# Tuning a minibinder against a bacterial serine aminopeptidase S33 domain protein

Our target is a bacterial serine aminopeptidase S33 domain-containing protein.

Target sequence: MSDVIGKEHWTTKGDVRLFMWEKYVGSPEGKPAALFVHGSSMASQPTFDLTVPGRPHSSVMDWFAEHGFTCWSVDMEGYGRSDKKRDITCDIPNGADDLAAATDYILKTRGIQSFLVYGISSGALRAALFAQNHPDRVARLALDAFVWTGEGSPTLEQRRKKLPQFLASKRRPIDRAFVYSIFERDHPDCAEKRVVDAFADAILSLDDSMPNGTYIDMCSKLPIVDPEKITVPTIVMRGQFDGIAGFEDLMKFFDKLPNPDKQFTVMSGISHASFQQKNYMLVYHILHSWFTQPDPAYKA

Starting binder: MRLRELLKKAVFEIVYGKPKLTPEEKREFFEIIGEPYDPDATDLEALNAAWRYARAKGLEDLYDSALREVAKQQ

Computed backbone of the complex, before any changes:
Amino acid sequence: MSDVIGKEHWTTKGDVRLFMWEKYVGSPEGKPAALFVHGSSMASQPTFDLTVPGRPHSSVMDWFAEHGFTCWSVDMEGYGRSDKKRDITCDIPNGADDLAAATDYILKTRGIQSFLVYGISSGALRAALFAQNHPDRVARLALDAFVWTGEGSPTLEQRRKKLPQFLASKRRPIDRAFVYSIFERDHPDCAEKRVVDAFADAILSLDDSMPNGTYIDMCSKLPIVDPEKITVPTIVMRGQFDGIAGFEDLMKFFDKLPNPDKQFTVMSGISHASFQQKNYMLVYHILHSWFTQPDPAYKA
Amino acid sequence: MRLRELLKKAVFEIVYGKPKLTPEEKREFFEIIGEPYDPDATDLEALNAAWRYARAKGLEDLYDSALREVAKQQ
Repeated sequence: MSDVIGKEHWTTKGDVRLFMWEKYVGSPEGKPAALFVHGSSMASQPTFDLTVPGRPHSSVMDWFAEHGFTCWSVDMEGYGRSDKKRDITCDIPNGADDLAAATDYILKTRGIQSFLVYGISSGALRAALFAQNHPDRVARLALDAFVWTGEGSPTLEQRRKKLPQFLASKRRPIDRAFVYSIFERDHPDCAEKRVVDAFADAILSLDDSMPNGTYIDMCSKLPIVDPEKITVPTIVMRGQFDGIAGFEDLMKFFDKLPNPDKQFTVMSGISHASFQQKNYMLVYHILHSWFTQPDPAYKA
Repeated sequence: MRLRELLKKAVFEIVYGKPKLTPEEKREFFEIIGEPYDPDATDLEALNAAWRYARAKGLEDLYDSALREVAKQQ
């Protein structure tokens, strides 16, 4: 049975309240700290702390806590248990500011200055921009389902045709059919129905709409991240079947990263929502290897 | 405001999937934003170049205005 301890935390970014979730075994003191950053259409706990009966290690936060990490996730402004009060779209730069506020709090509360950061989809854009702006707070960066320019993305090509809809309001409604579409559009055999159902239940228990800012950004304001300004060690993780994250777009991004401590991996049997797929344990082991990799002994 | 008009045409191409920039206008667009002219640039490459320029010059409001104006042309 899991001895994982979970703790709720709250901080502010100005007048905006942000919810954070912490998990660890025993004591968090002296452990490497992982920070998980969610995407456009779901809050943090559905993404990173999902429980599915009969699915071992379904929560990535539990699995890493059980492997000697202290784990954190943050609901971005406009999502989940964080404030949804401001009349804004909650764009990707706003999310990078949320991470700055969250990590300020964690430093004050736990004395943790530097994080092993994982971001997925628009969360990867938030994480990359955060690392660009606060390299002293990021020990190693993992960018899953990432987009640089958006070239070669069939899903973003279709999404751009709906840009007028996203610009017409601050938020878009979501429902079960939308959540199912995340798993149906690329390669549906990558996911189990019961996992997708549990994911939809968890998402919709917290939100019936999502901010439009990340969709507007990804449709019309790329690149947001300058790879030449990301100086921290970085892994780019791409699902084999991901219809949003263009393979050549990511290879060009990867080539431009200045830190030679960098890796690129294709994750077999994964589409876009990496932790909710049949091959989720492959993703955990890749990420664990990256997070535990020592700094290179030789630097030219 | 020649940049604004060319940007609206570039946004129109992305949103509605219809050519709007002539070859001469595309060349002019790349000259204004200070990038090498690429006659084979995709609509998305042109739009991304415009966004980089707008961000670098503090012209995000102009860029947003063009997006919203084109979005209303249904």

Every structure and outcome we discuss is a computer prediction, and none has been tested at the bench.

## Helix 3 and its neighbours

We begin with N48V against the starting design: predicted binding is much weaker. The binder's N48, on helix 3, hydrogen-bonds to the backbone of the target's T149 and rests against L222; throughout, three-digit positions are the target's and the others are the binder's. Valine cannot make that bond and only grazes these loops, which probably explains the loss. Our template, meaning the best design so far, stays as it is.

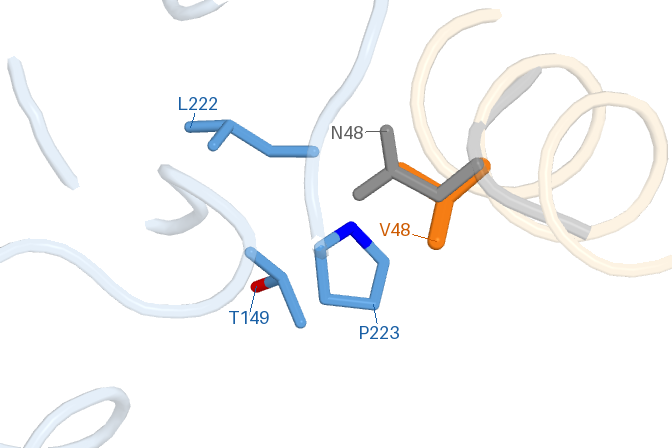
N48V beside target T149, L222 and P223, with the old side chain in gray, the new one in orange and target residues in blue. These views use one predicted model apiece and draw its polar contacts as dashes; the text follows the consensus of the predictions, so the two can differ.

For the L47S candidate, we'd expect binding to be far weaker than the template's. L47 only brushes C219 and S220, yet with serine there, V15, N48 and Y63 each lose some packing against the target. The leucine may brace the helices that hold them.

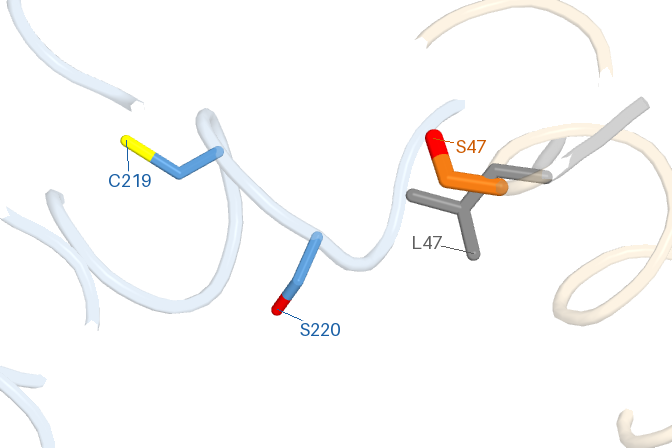
L47S near target C219 and S220.

The candidate with V15E, E45D and R52Y should bind much less tightly than the template. In the template, V15 on helix 1 lies against L163 and P164, E45 against E151, and R52 against P223. The candidate cannot be placed reliably on the target, so we have no new contacts to inspect and cannot single out a mutation.

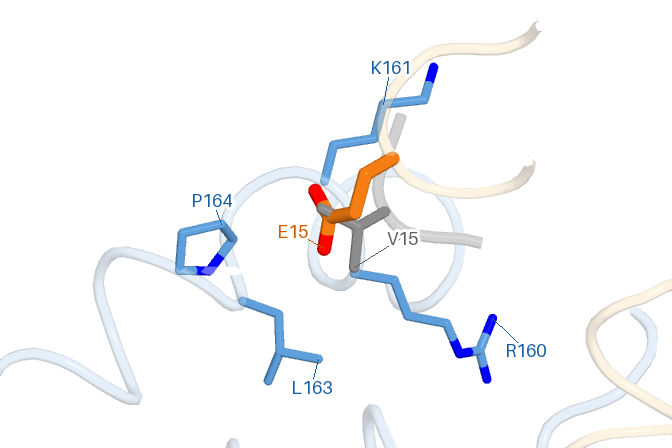
V15E laid onto the template's pose, with target R160, K161, L163 and P164.

## Helices 3 and 4 along the target's loops

Now L67H versus the template: much weaker, by prediction. On helix 4, histidine touches S220 just as leucine does, while neighbouring R68 loses its hydrogen bond to the L167 backbone. A polar ring may suit this spot poorly, but the contacts hardly explain so large a drop.

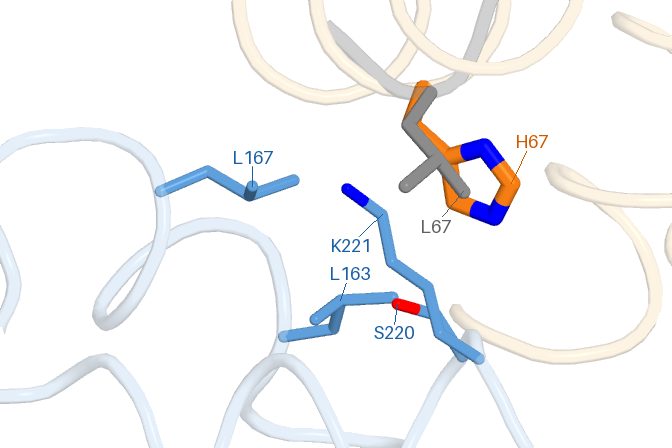
L67H among target L163, L167, S220 and K221.

With L44K, N48V and D64N together, we'd expect binding far below the template's. These mutations put a charge where L44 leans on E151 and R160, remove N48's hydrogen-bonding group, and neutralize D64, the salt-bridge partner of K221. No dependable binding arrangement emerges. N48V is already very costly alone, so we learn little about the other two.

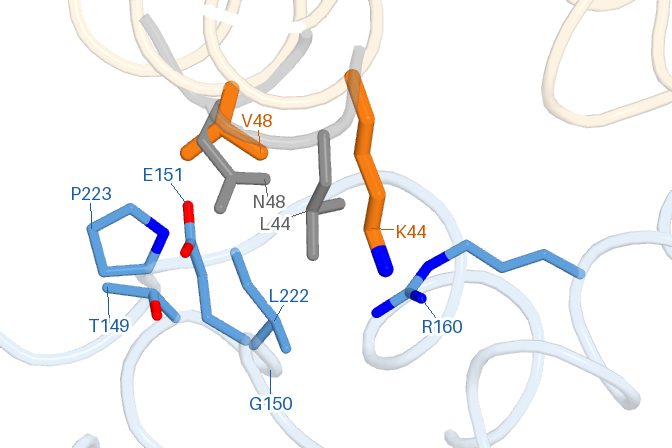
L44K and N48V laid onto the template's pose, with target T149, G150, E151, R160, L222 and P223.

The W51Y candidate should bind about as well as the template. Tyrosine gives up tryptophan's hydrogen bonds to the K221 and P223 backbone but still lies against K221 and L222, and V15 gains contact with K161. Aromatic packing may matter more here than those bonds. With no clear gain, we keep W51.

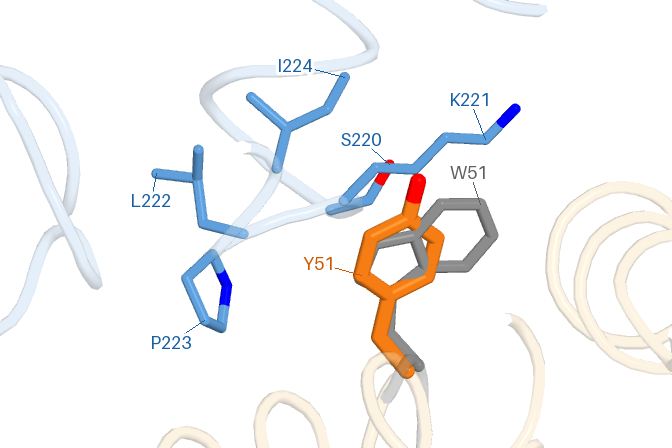
W51Y against the target loop from S220 to I224.

Next, E45Q against the template: stronger predicted binding. E45 on helix 3 sits against E151, bringing two negative charges together. Glutamine keeps the packing, drops the charge and hydrogen-bonds to E151, plausibly turning repulsion into attraction. This candidate becomes our template.

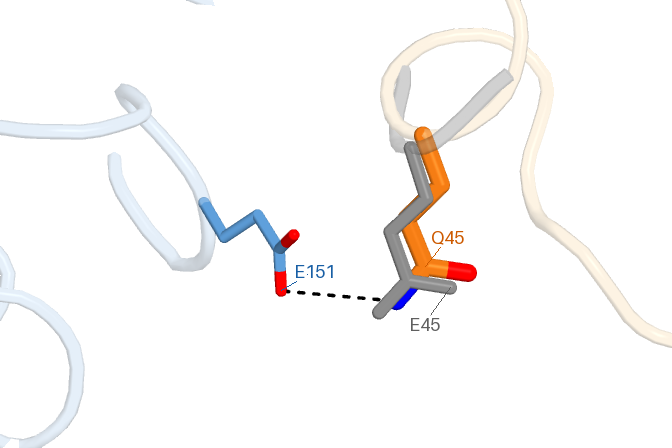
E45Q beside target E151.

## Helix 1 and the surrounding bundle

For R4F, E13A and I14L together, we'd expect stronger binding than the new template's. All lie on helix 1. Positions 4 and 13 have no lasting target contact before or after, and L14 meets R160 as isoleucine does. Elsewhere, W51 gains packing with P223, while R55 loses its packing with I224 and R68 with L167. These shifts offer no clear explanation, and we carry all three mutations forward without crediting any one.

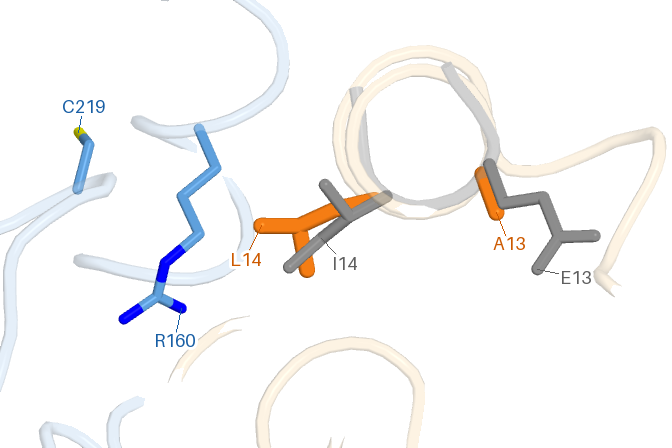
I14L and E13A, with target R160 and C219.

The candidate carrying L44F, R55Y and L67F should hold the target far less tightly than the template. Rings replace the leucine at E151 and R160, the leucine at S220, and the arginine that hydrogen-bonds to the P223 and I224 backbone. Crowding or lost bonds could be responsible, but the modelled placement is too uncertain to tell.

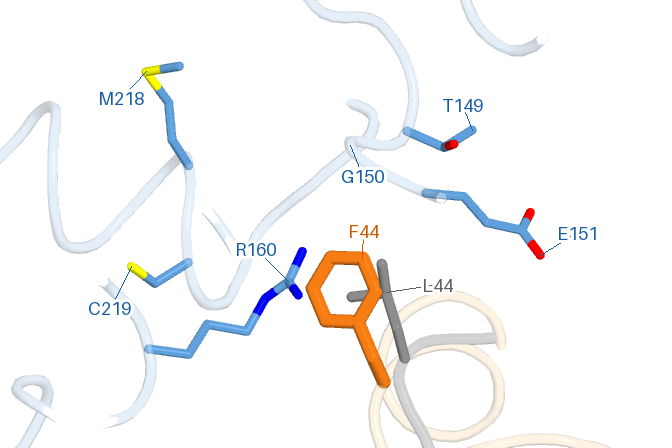
L44F laid onto the template's pose, with target T149, G150, E151, R160, M218 and C219.

L7I with I33V versus the template: stronger, in the prediction. These positions, on helices 1 and 2, make no sustained contact with the target in either form. However, R55 regains its packing with I224, and L67 now reaches L167. Perhaps the pair adjusts how the helices sit together. Both mutations join the template.

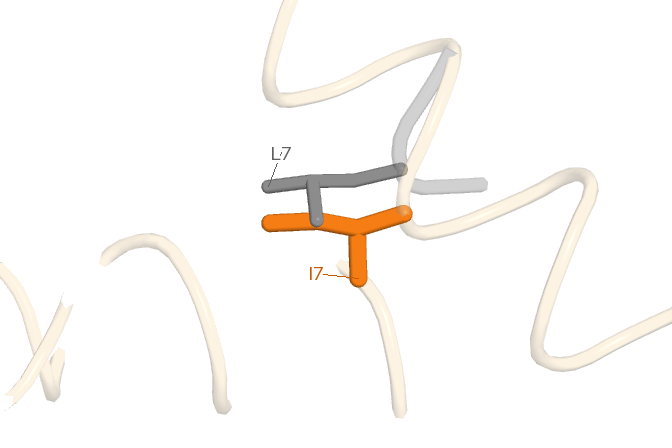
L7I, with no target residue close enough to be drawn.

## The surface around S220 and P164

For R55K with Y63R, we'd expect much weaker binding than the template's. R55 hydrogen-bonds to the P223 and I224 backbone, while Y63 bonds to the S220 backbone and rests on S220 and K221. The candidate finds no convincing position on the target. Lysine's shorter reach or a new positive charge near K221 might contribute, though we cannot separate them.

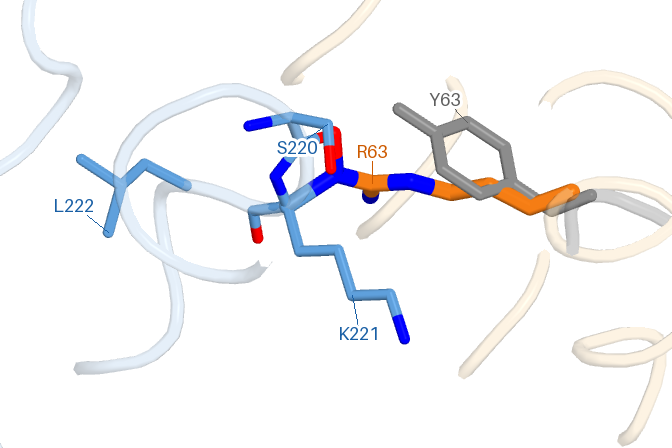
Y63R near target S220, K221 and L222.

The candidate with V15E, R52I and L67Y should bind far less tightly than the template. I52 keeps arginine's contact with P223, and Y67 stays on S220 while trading L167 for L163. Where valine nestles against K161, L163 and P164, glutamate merely skims the latter two. A charge on this largely nonpolar patch is one suspect, but the mutations come together, and contacts shift along helices 3 and 4 as well.

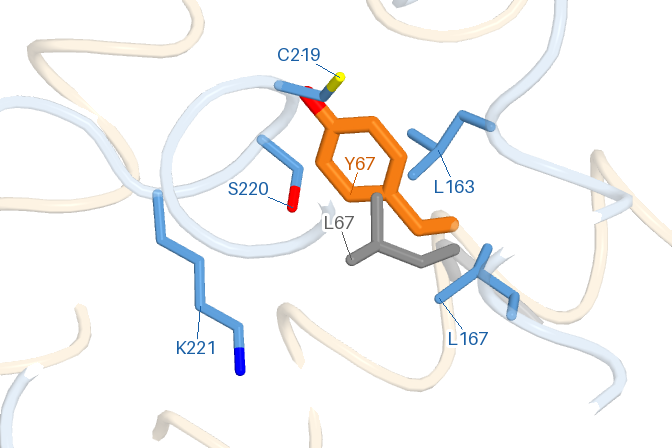
L67Y among target L163, L167, C219, S220 and K221.

## The T149 loop and the nearby target helix

N48Q against the template: weaker computed binding. Glutamine keeps the bond to T149 and even adds one to the L222 backbone. But L14 loses its packing with R160, V15 with L163, and W51 with P223. The longer side chain may nudge the binder out of place, so an extra hydrogen bond need not help.

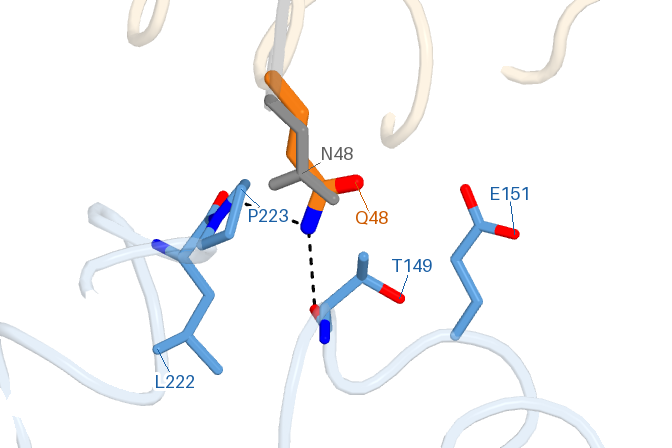
N48Q with target T149, E151, L222 and P223.

For V15N, we'd expect binding to be weaker than the template's. Asparagine retains P164 but lets go of K161 and L163, and neighbouring L14 loses R160. At L167, R68 gains contact as L67 loses it. As with the candidates containing V15E, the likely lesson is that this patch prefers a nonpolar partner.

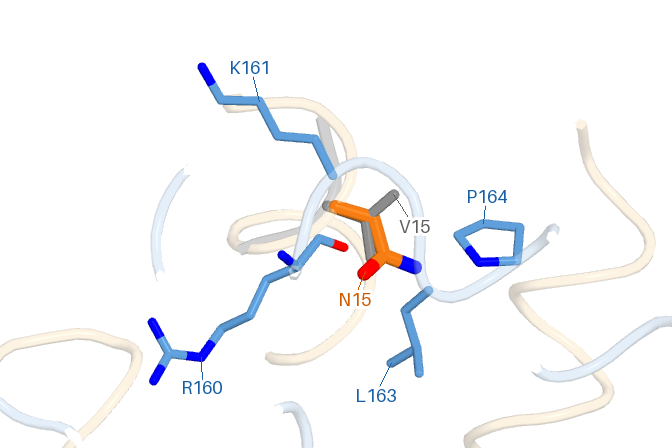
V15N facing target R160, K161, L163 and P164.

The Q45M candidate should bind roughly as well as the template. Methionine lies against E151 without glutamine's hydrogen bond, while R68 gains a bond to the L167 backbone. This suggests that the benefit of E45Q comes mostly from removing the negative charge. We keep Q45.

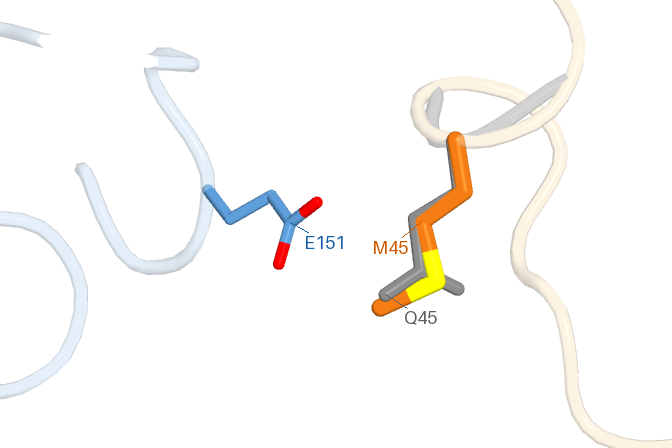
Q45M beside target E151.

## The interface as a whole

Our best design carries R4F, L7I, E13A, I14L, I33V and E45Q. It is predicted to bind far more strongly than the starting binder, with a confidently modelled interface.

Final binder: MRLFELIKKAVFALVYGKPKLTPEEKREFFEIVGEPYDPDATDLQALNAAWRYARAKGLEDLYDSALREVAKQQ

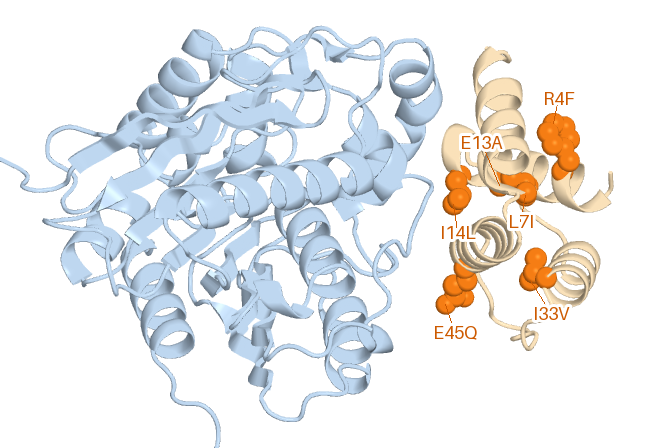
The final complex, with the target in pale blue, the binder in pale orange and side chains that differ from the start as orange spheres.

So what does this target want? The predictions favor an uncharged side chain, glutamine or methionine, at binder position 45 opposite E151. At 48 they favor asparagine, which reaches the T149 backbone and outperforms both valine and glutamine. They also favor nonpolar packing: valine at 15 against the target's helix, leucine at 67 by L167 and S220, and a supporting leucine at 47. Position 51 accepts either tryptophan or tyrosine against K221 and L222.

The best design also sets L14 and L44 against R160, bonds R55 and Y63 to the target's loop backbone, and pairs D64 with K221. These positions change only in combinations, so their individual needs are less certain.

The predictions argue against a negative charge facing E151, polar replacements at 15, 47 or 67, and replacing several contact residues at once. They also suggest looking beyond the interface, where a conservative pair such as L7I and I33V can improve modelled binding.